# Editing a minibinder against a WxcM-like domain

The binder covered a patch of β-strands and adjoining loops on a WxcM-like domain-containing protein from Hymenobacteraceae. This surface was largely polar, rich in serine and threonine, with several charged side chains and an isoleucine that offered a hydrophobic foothold. The 74-residue minibinder met it with two helices.

Target sequence: MASVPYILKFDQFGSASEGFITTTQYADRLPFAVRRVFWTYDTPIDALRGNHANKTTEEVLVAVTGSVTIEAETSRGKNTFTLSSPNTGLYIPALCWTQITFSPDAVAICLASTDFDPQDYVHSYEEFKQLTAPR

Starting binder sequence: GKYRVLEVKSPNGPIRVPVPDEVPDALFNHYQMIADAAEKKAKNMSPEERKAYLEKAKKAIENFVKAYLEKKKQ

Modelled complex:
């Protein structure tokens, strides 16, 4: 059965008067060990990002500031997710085609299950549909 | 049809974008956050740049709404 994207909630500590800390760790909240972390910032207001799927890499995406919306497609269908709180993440499985928009102030952190590998990317929607087609 | 109005603040008065109620609350809030962040960023621009940037923000939001509604029909 193909995996589907879903929302994760992280532990958050603190208050409005003191500020907050949000934490996560493998084995407790994350469904994979993190091998790579990267972040996206200063995205142009009209940009549409993503437009790819990963062959094997799994990811968790978190909007640290601002707002991020993700349209995610797997063999199971399409869903739209919105992230606007730092204690909320989106799990993105392998073979999930995404389209992502950002508020201009968004900083998005991605936790990834593999080191960077350009051969793991599927940039053609046609190829994605072939890889996810029923056998 | 029913609408919610998304507001982009501007020196020449608010820019209003009607957003059909079919757009989920979470997406409307996302678009409103885009507008709020754009206004904040525009304060550091010249008057001409600010006008162009806020018009770009308005158009981006309109295009995102249109794209969502078109995909929903499919």
């Amino acid at each position: 059965m193909a995996s589907v994207p879903y929302i994760l909630k992280f532990d958050q500590f603190g208050s409005a008067s003191e500020g907050f800390i949000t934490t996560t760790q493998y084995a407790d909240r994350l469904p994979f060990a993190v091998r790579r972390v990267f972040w996206t910032y200063d995205t142009p207001i009209d940009a549409l990002r993503g437009n790819h799927a990963n062959k094997t890499t799994e990811e968790v995406l978190v909007a640290v500031t601002g707002s991020v919306t993700i349209e995610a497609e797997t063999s199971r269908g399409k869903n739209t997710f919105t992230l606007s709180s730092p204690n909320t993440g989106l799990y993105i499985p392998a073979l999930c085609w995404t389209q992502i928009t950002f508020s201009p102030d968004a900083v998005a952190i991605c936790l990834a299950s593999t080191d960077f590998d350009p051969q793991d990317y599927v940039h053609s929607y046609e190829e994605f549909k072939q890889l996810t087609a029923p056998r | 049809g029913k609408y919610r109005v998304l507001e982009v603040k501007s020196p020449n008065g608010p820019i209003r974008v009607p957003v059909p109620d079919e757009v989920p609350d979470a997406l409307f809030n996302h678009y409103q956050m885009i507008a709020d962040a754009a206004e904040k960023k525009a304060k550091n621009m010249s008057p001409e740049e600010r006008k162009a940037y806020l018009e770009k923000a308005k158009k981006a939001i309109e295009n995102f709404v249109k794209a969502y509604l078109e995909k929903k029909k499919q």

All structures and outcomes here were predicted by a model, and none was checked at the bench. Each candidate was made from, and compared with, the baseline, meaning the best design up to that point.

## Facing the target's loops

The first candidate changed binder Ala60 to Leu, where the second helix rested against target Asp46. This was predicted to weaken binding greatly. No reliable bound arrangement emerged, perhaps because leucine needed more room than the loop allowed.

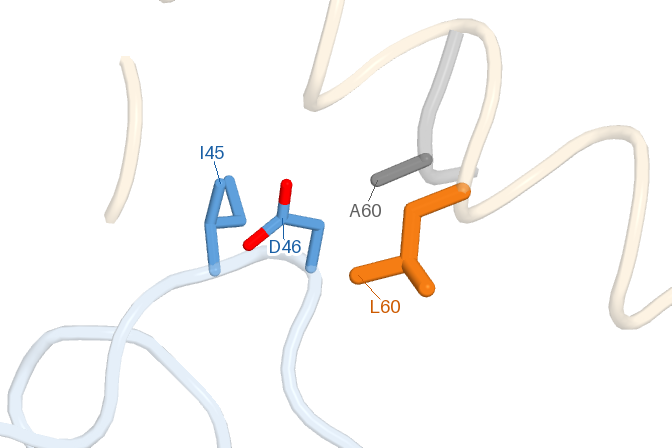
Binder Ala60 to Leu beside target Ile45 and Asp46, with the old side chain gray, the new one orange and target residues blue. These views use one predicted model apiece and draw its polar contacts as dashes; the description keeps to bonds found in a majority of the models.

Next, binder Met33 to Ile was paired with Lys56 to Ala. Met33, on the first helix, had touched target Gly66, Ser67 and Ser84, while Lys56, on the second, had lain against target Ile45 and formed a salt bridge with Asp46. By the model, the pair was far less likely to bind. The complex was uncertain, and losing either methionine's reach or lysine's charge could have been responsible.

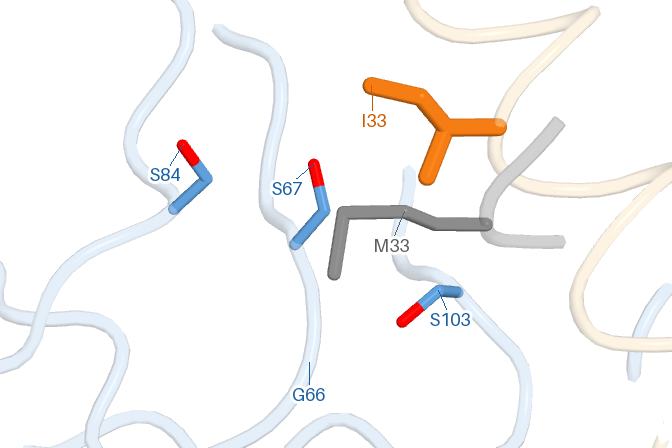
Binder Met33 to Ile near target Gly66, Ser67 and Ser84.

Binder Ile34 to His and Tyr53 to Phe altered two residues that touched target Ile45, with Ile34 also reaching Ser103. Predicted binding weakened sharply, and the model could not place the binder with confidence. A polar ring may have suited Ile45 poorly, though removing the tyrosine hydroxyl may also have mattered.

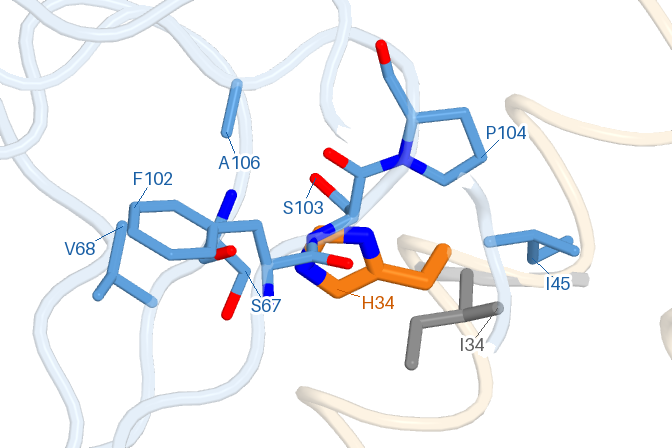
Binder Ile34 to His, overlaid on the baseline pose, near target Ile45, Phe102 and Ser103.

Another candidate combined binder Leu27 to Ser with Ala60 to Thr, at positions contacting target Thr69 and Asp46, respectively. The model judged it much less likely to bind and gave no dependable complex. Serine offered less nonpolar surface and threonine added a branch near the loop, so either was a plausible cause.

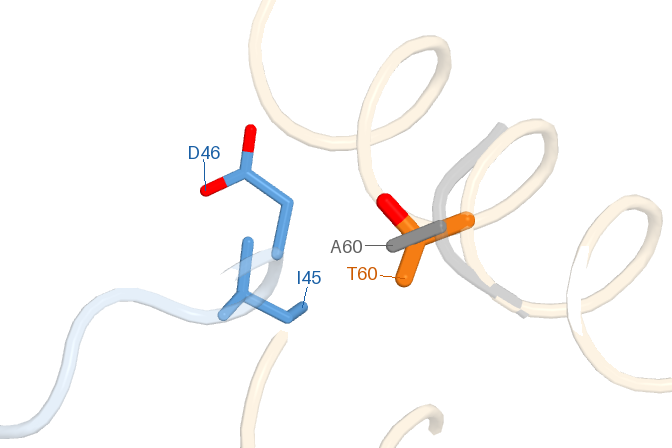
Binder Ala60 to Thr beside target Ile45 and Asp46.

## The strands around target Glu71 and Thr80

Binder Lys71 to Arg kept a positive charge near the end of the second helix, where lysine had made a salt bridge with target Glu71 and a hydrogen bond to Gln99. The edit was predicted to strengthen binding and entered the baseline. Arginine retained both interactions, packed against both partners and added a backbone hydrogen bond with target Lys78. Its broad guanidinium group probably spanned this polar patch better than lysine's single amine.

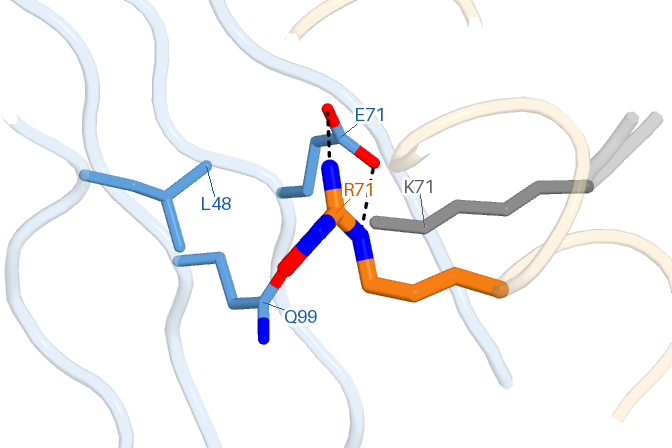
Binder Lys71 to Arg with target Leu48, Glu71 and Gln99.

Binder Tyr53 to Ala, Ala60 to Thr and Arg71 to Glu came together. The old residues had met the target at Ile45, Asp46 and the Glu71 patch, respectively. Binding became far less likely, by the model, and no new contacts could be trusted. Repulsion from target Glu71 was a reasonable suspect, but could not be separated from the other edits.

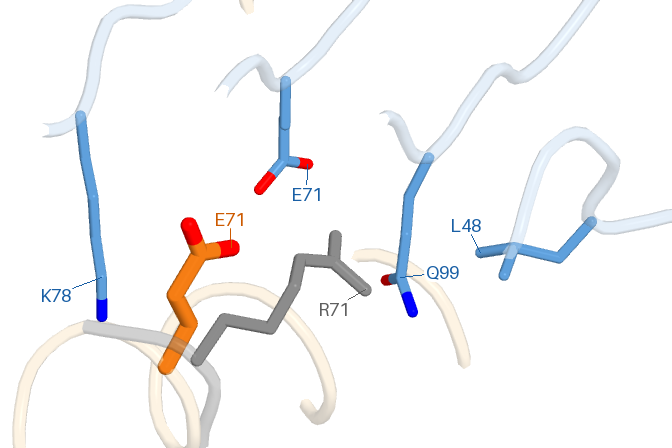
Binder Arg71 to Glu, overlaid on the baseline pose, near target Glu71, Lys78 and Gln99.

Binder Ala26 to Asn and Lys72 to Gln lay at the margins: Ala26 had only grazed target Thr82, and Lys72 had no consistent partner. The model found this candidate more likely to bind, and both edits were carried forward. Asn26 hydrogen-bonded to the backbone of target Thr80 and made a backbone hydrogen bond with Thr82. Binder Gln72 brushed target Glu71 and Lys78, while binder His30 lost a hydrogen bond to target Thr69. The new bonds to the strand may have helped, although neither edit was tried alone.

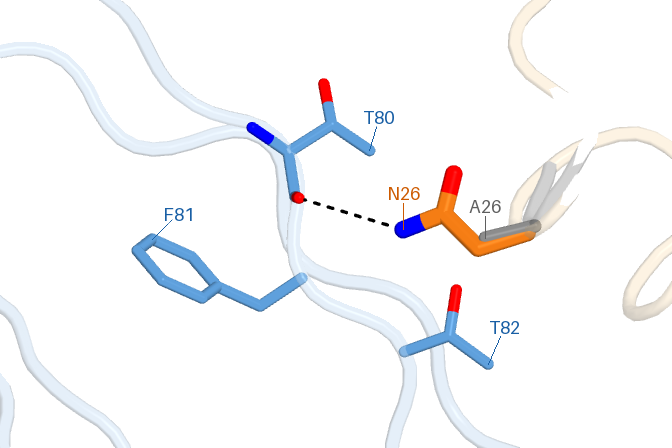
Binder Ala26 to Asn alongside target Thr80, Phe81 and Thr82.

## Between target Ser67 and Thr101

Binder His30 to Tyr and Tyr31 to Gly changed neighbors on the first helix. His30 had hydrogen-bonded to target Ser67 and Thr101 and nestled against Ser67, Val68, Thr69 and Phe102, whereas Tyr31 had just skimmed target Thr101. The prediction was for much weaker binding, with no well-defined complex. Tyrosine may have fitted poorly, and glycine may have loosened the helix.

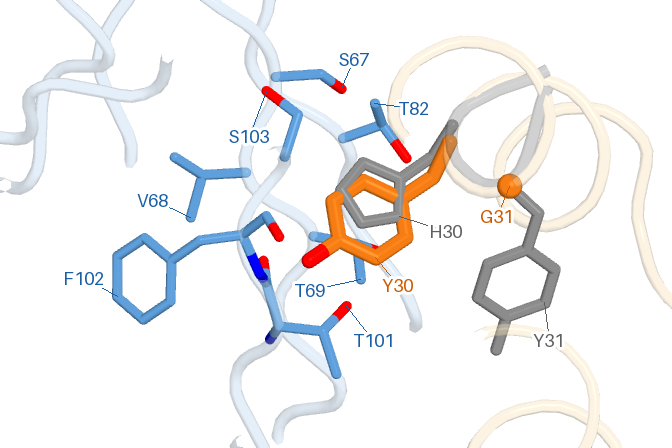
Binder His30 to Tyr and Tyr31 to Gly, overlaid on the baseline pose, near target Ser67 and Thr101.

Binder His30 to Tyr then appeared alone, replacing the same link between target Ser67 and Thr101. It too was far less likely to bind, by the model, and its placement was uncertain. The glycine was therefore unnecessary for a large loss; the longer phenol probably could not reproduce histidine's hydrogen-bond geometry.

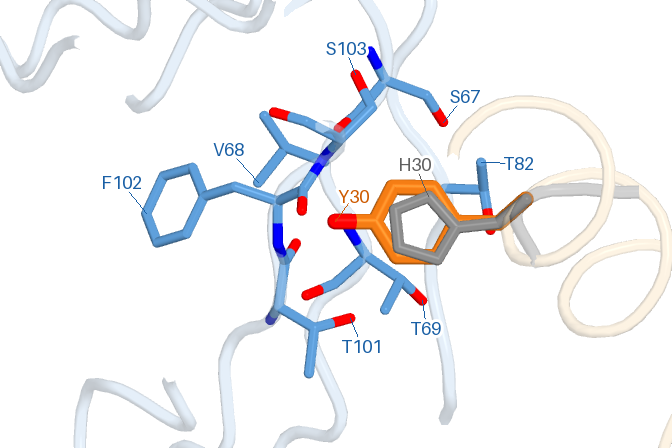
Binder His30 to Tyr, overlaid on the baseline pose, among target Ser67, Thr69 and Thr101.

Binder His30 to Phe put a nonpolar ring where histidine had engaged those two target residues. This was predicted to weaken binding severely. No convincing complex formed, consistent with a ring that was larger and unable to make the hydrogen bonds.

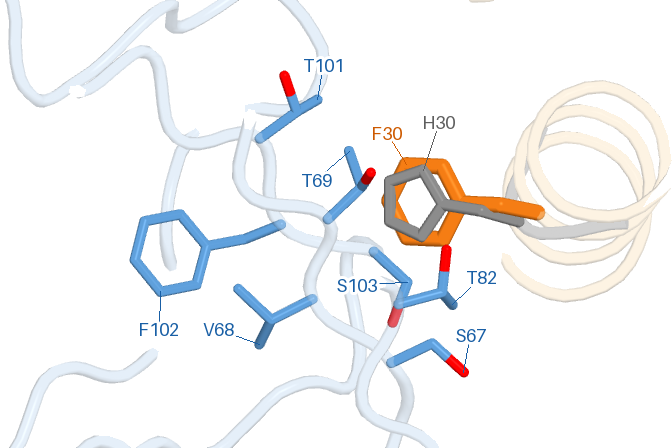
Binder His30 to Phe among target Ser67, Thr69 and Thr101.

Binder His30 to Ala removed the ring from that site altogether. The model again made binding much less likely, but this time the contacts were readable. Ala30 touched only target Thr69 and Thr82, and binder Ala60 gained contact with target Ile45. Since both smaller and larger replacements fared badly, histidine's particular shape and hydrogen bonding appeared to matter.

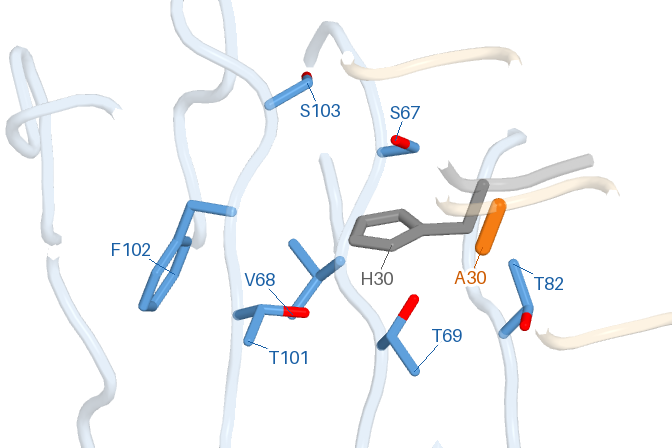
Binder His30 to Ala near target Ser67, Thr69, Thr82 and Thr101.

The next candidate joined binder Asn26 to Gln, His30 to Tyr and Lys56 to Val. On the target, the asparagine had bonded to Thr80 and Thr82, the histidine to Ser67 and Thr101, and the lysine had leaned on Ile45 and Asp46. Predicted binding fell steeply, leaving no credible arrangement. The tyrosine alone had caused a large loss, so little could be inferred about its companions.

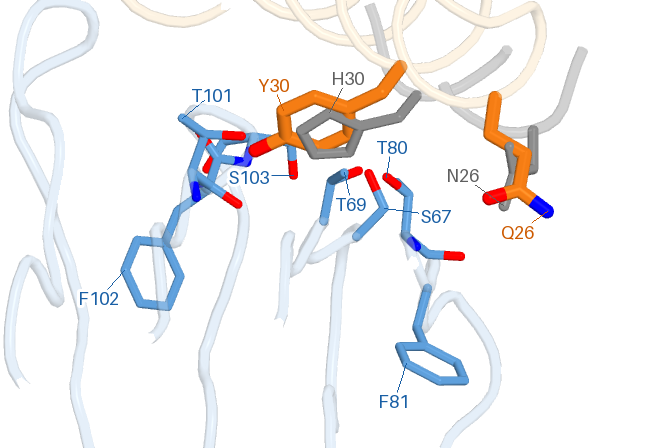
Binder His30 to Tyr and Asn26 to Gln near target Ser67, Thr80 and Thr101.

## Around target Ile45 and Phe102

Binder Ile34 to Leu came with Lys41 to Arg and Lys56 to Leu. In this baseline, Ile34 touched target Ile45, Phe102 and Ser103; Lys41 had no stable contact; and Lys56 met target Ile45 and Asp46. The combination was far less likely to bind, by the model. With no reliable complex the cause stayed open, though altered branching at position 34 or lost charge near target Asp46 could have contributed.

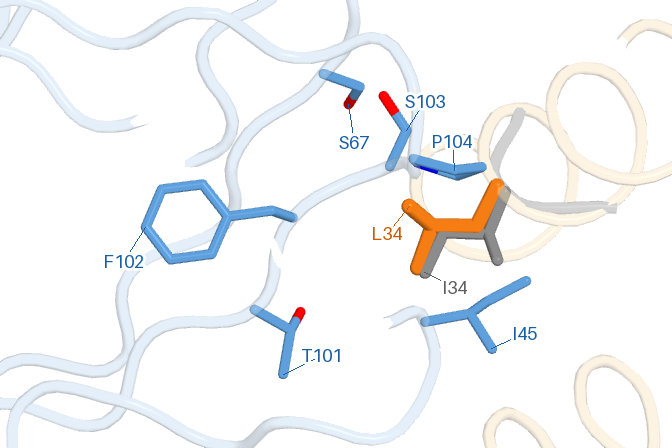
Binder Ile34 to Leu, overlaid on the baseline pose, near target Ile45, Phe102 and Ser103.

Binder Asn26 to Asp, Ile34 to Met and Ala67 to Leu followed. Asn26 had bonded to target Thr80 and Thr82, Ile34 had occupied the patch by target Ile45, and Ala67 had lacked a regular partner. Together the edits were predicted to strengthen binding, and all three joined the baseline.

Met34 kept isoleucine's partners, while Asp26 only grazed target Thr82 and Leu67 brushed target Leu48. Elsewhere, binder His30 gained contact with target Thr82, and binder Lys56 recovered its salt bridge to target Asp46. Binder Arg71 regained a hydrogen bond to target Gln99 but lost the one with Lys78. Flexible methionine may have let the helices settle better, but no edit could be credited individually.

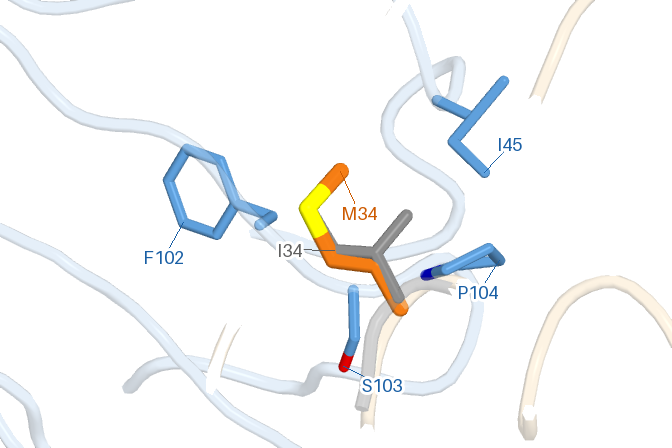
Binder Ile34 to Met with target Ile45, Phe102, Ser103 and Pro104.

Binder Met34 to Ser, Leu67 to Glu and Tyr68 to Glu were then combined. Met34 had covered target Ile45, Phe102 and Ser103, while Leu67 had lightly touched target Leu48, and Tyr68 target Glu71 and Thr80. The model predicted much weaker binding and could not settle on a complex. Lost nonpolar packing and added negative charge near target Glu71 were both possible reasons.

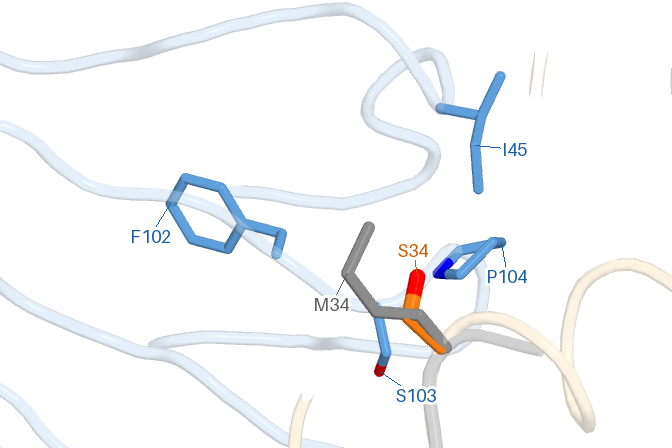
Binder Met34 to Ser near target Ile45, Phe102 and Ser103.

Binder Met34 to His changed only the residue lying against target Ile45, Phe102 and Ser103. This candidate was less likely to bind, by the model. His34 hydrogen-bonded to the backbones of target Ile45 and Phe102 and contacted Ile45, Ser103 and Pro104. However, binder His30 lost its contact with target Thr82, and binder Lys56 its salt bridge. The new bonds apparently did not repay those losses and the cost of taking a polar ring out of water.

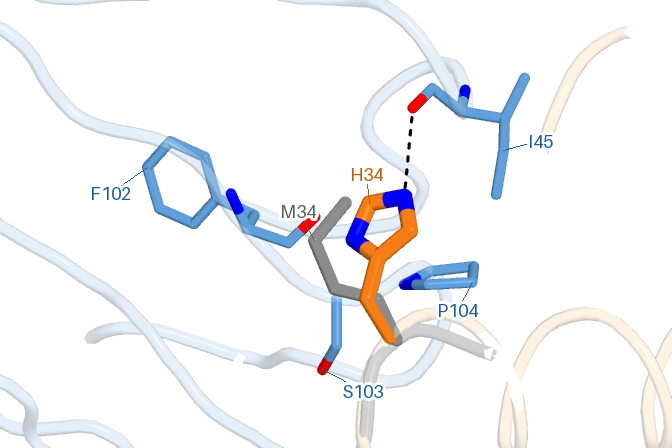
Binder Met34 to His with target Ile45, Phe102, Ser103 and Pro104.

## The whole interface

The best design carried Ala26 to Asp, Ile34 to Met, Ala67 to Leu, Lys71 to Arg and Lys72 to Gln. By the model, it was far more likely to bind than the start, and its interface was confidently predicted.

Final binder sequence: GKYRVLEVKSPNGPIRVPVPDEVPDDLFNHYQMMADAAEKKAKNMSPEERKAYLEKAKKAIENFVKLYLERQKQ

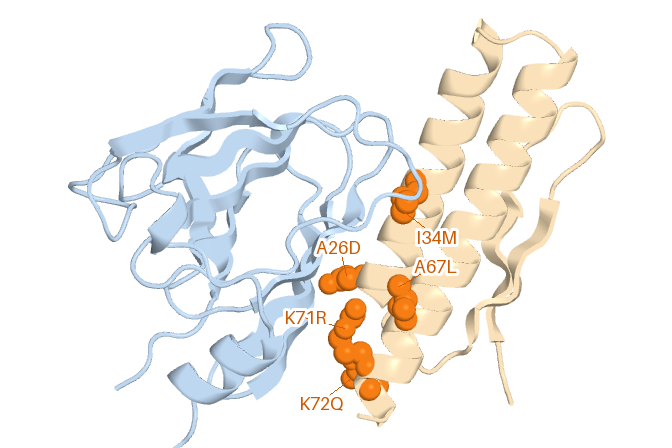
The final complex, with the target pale blue, the binder pale orange and side chains that differ from the start as orange spheres.

On the binder's first helix, the predictions favored histidine at position 30, linking target Ser67 and Thr101, and a nonpolar side chain such as methionine at 34, against target Ile45 and Phe102. On the second, they favored a small alanine at 60 and arginine at 71, facing target Glu71 and Gln99. Lysine at 56 seemed to suit target Asp46, though it was never edited alone. Binder Leu27, Met33, Ala37 and Phe64 supplied the remaining packing.

The predictions argued against replacing binder His30, adding bulk at 60 or putting histidine at 34. Less certainly, since those edits came in groups, they also disfavored acidic side chains at binder positions 67, 68 and 71, on the stretch of helix nearest the target's Glu71.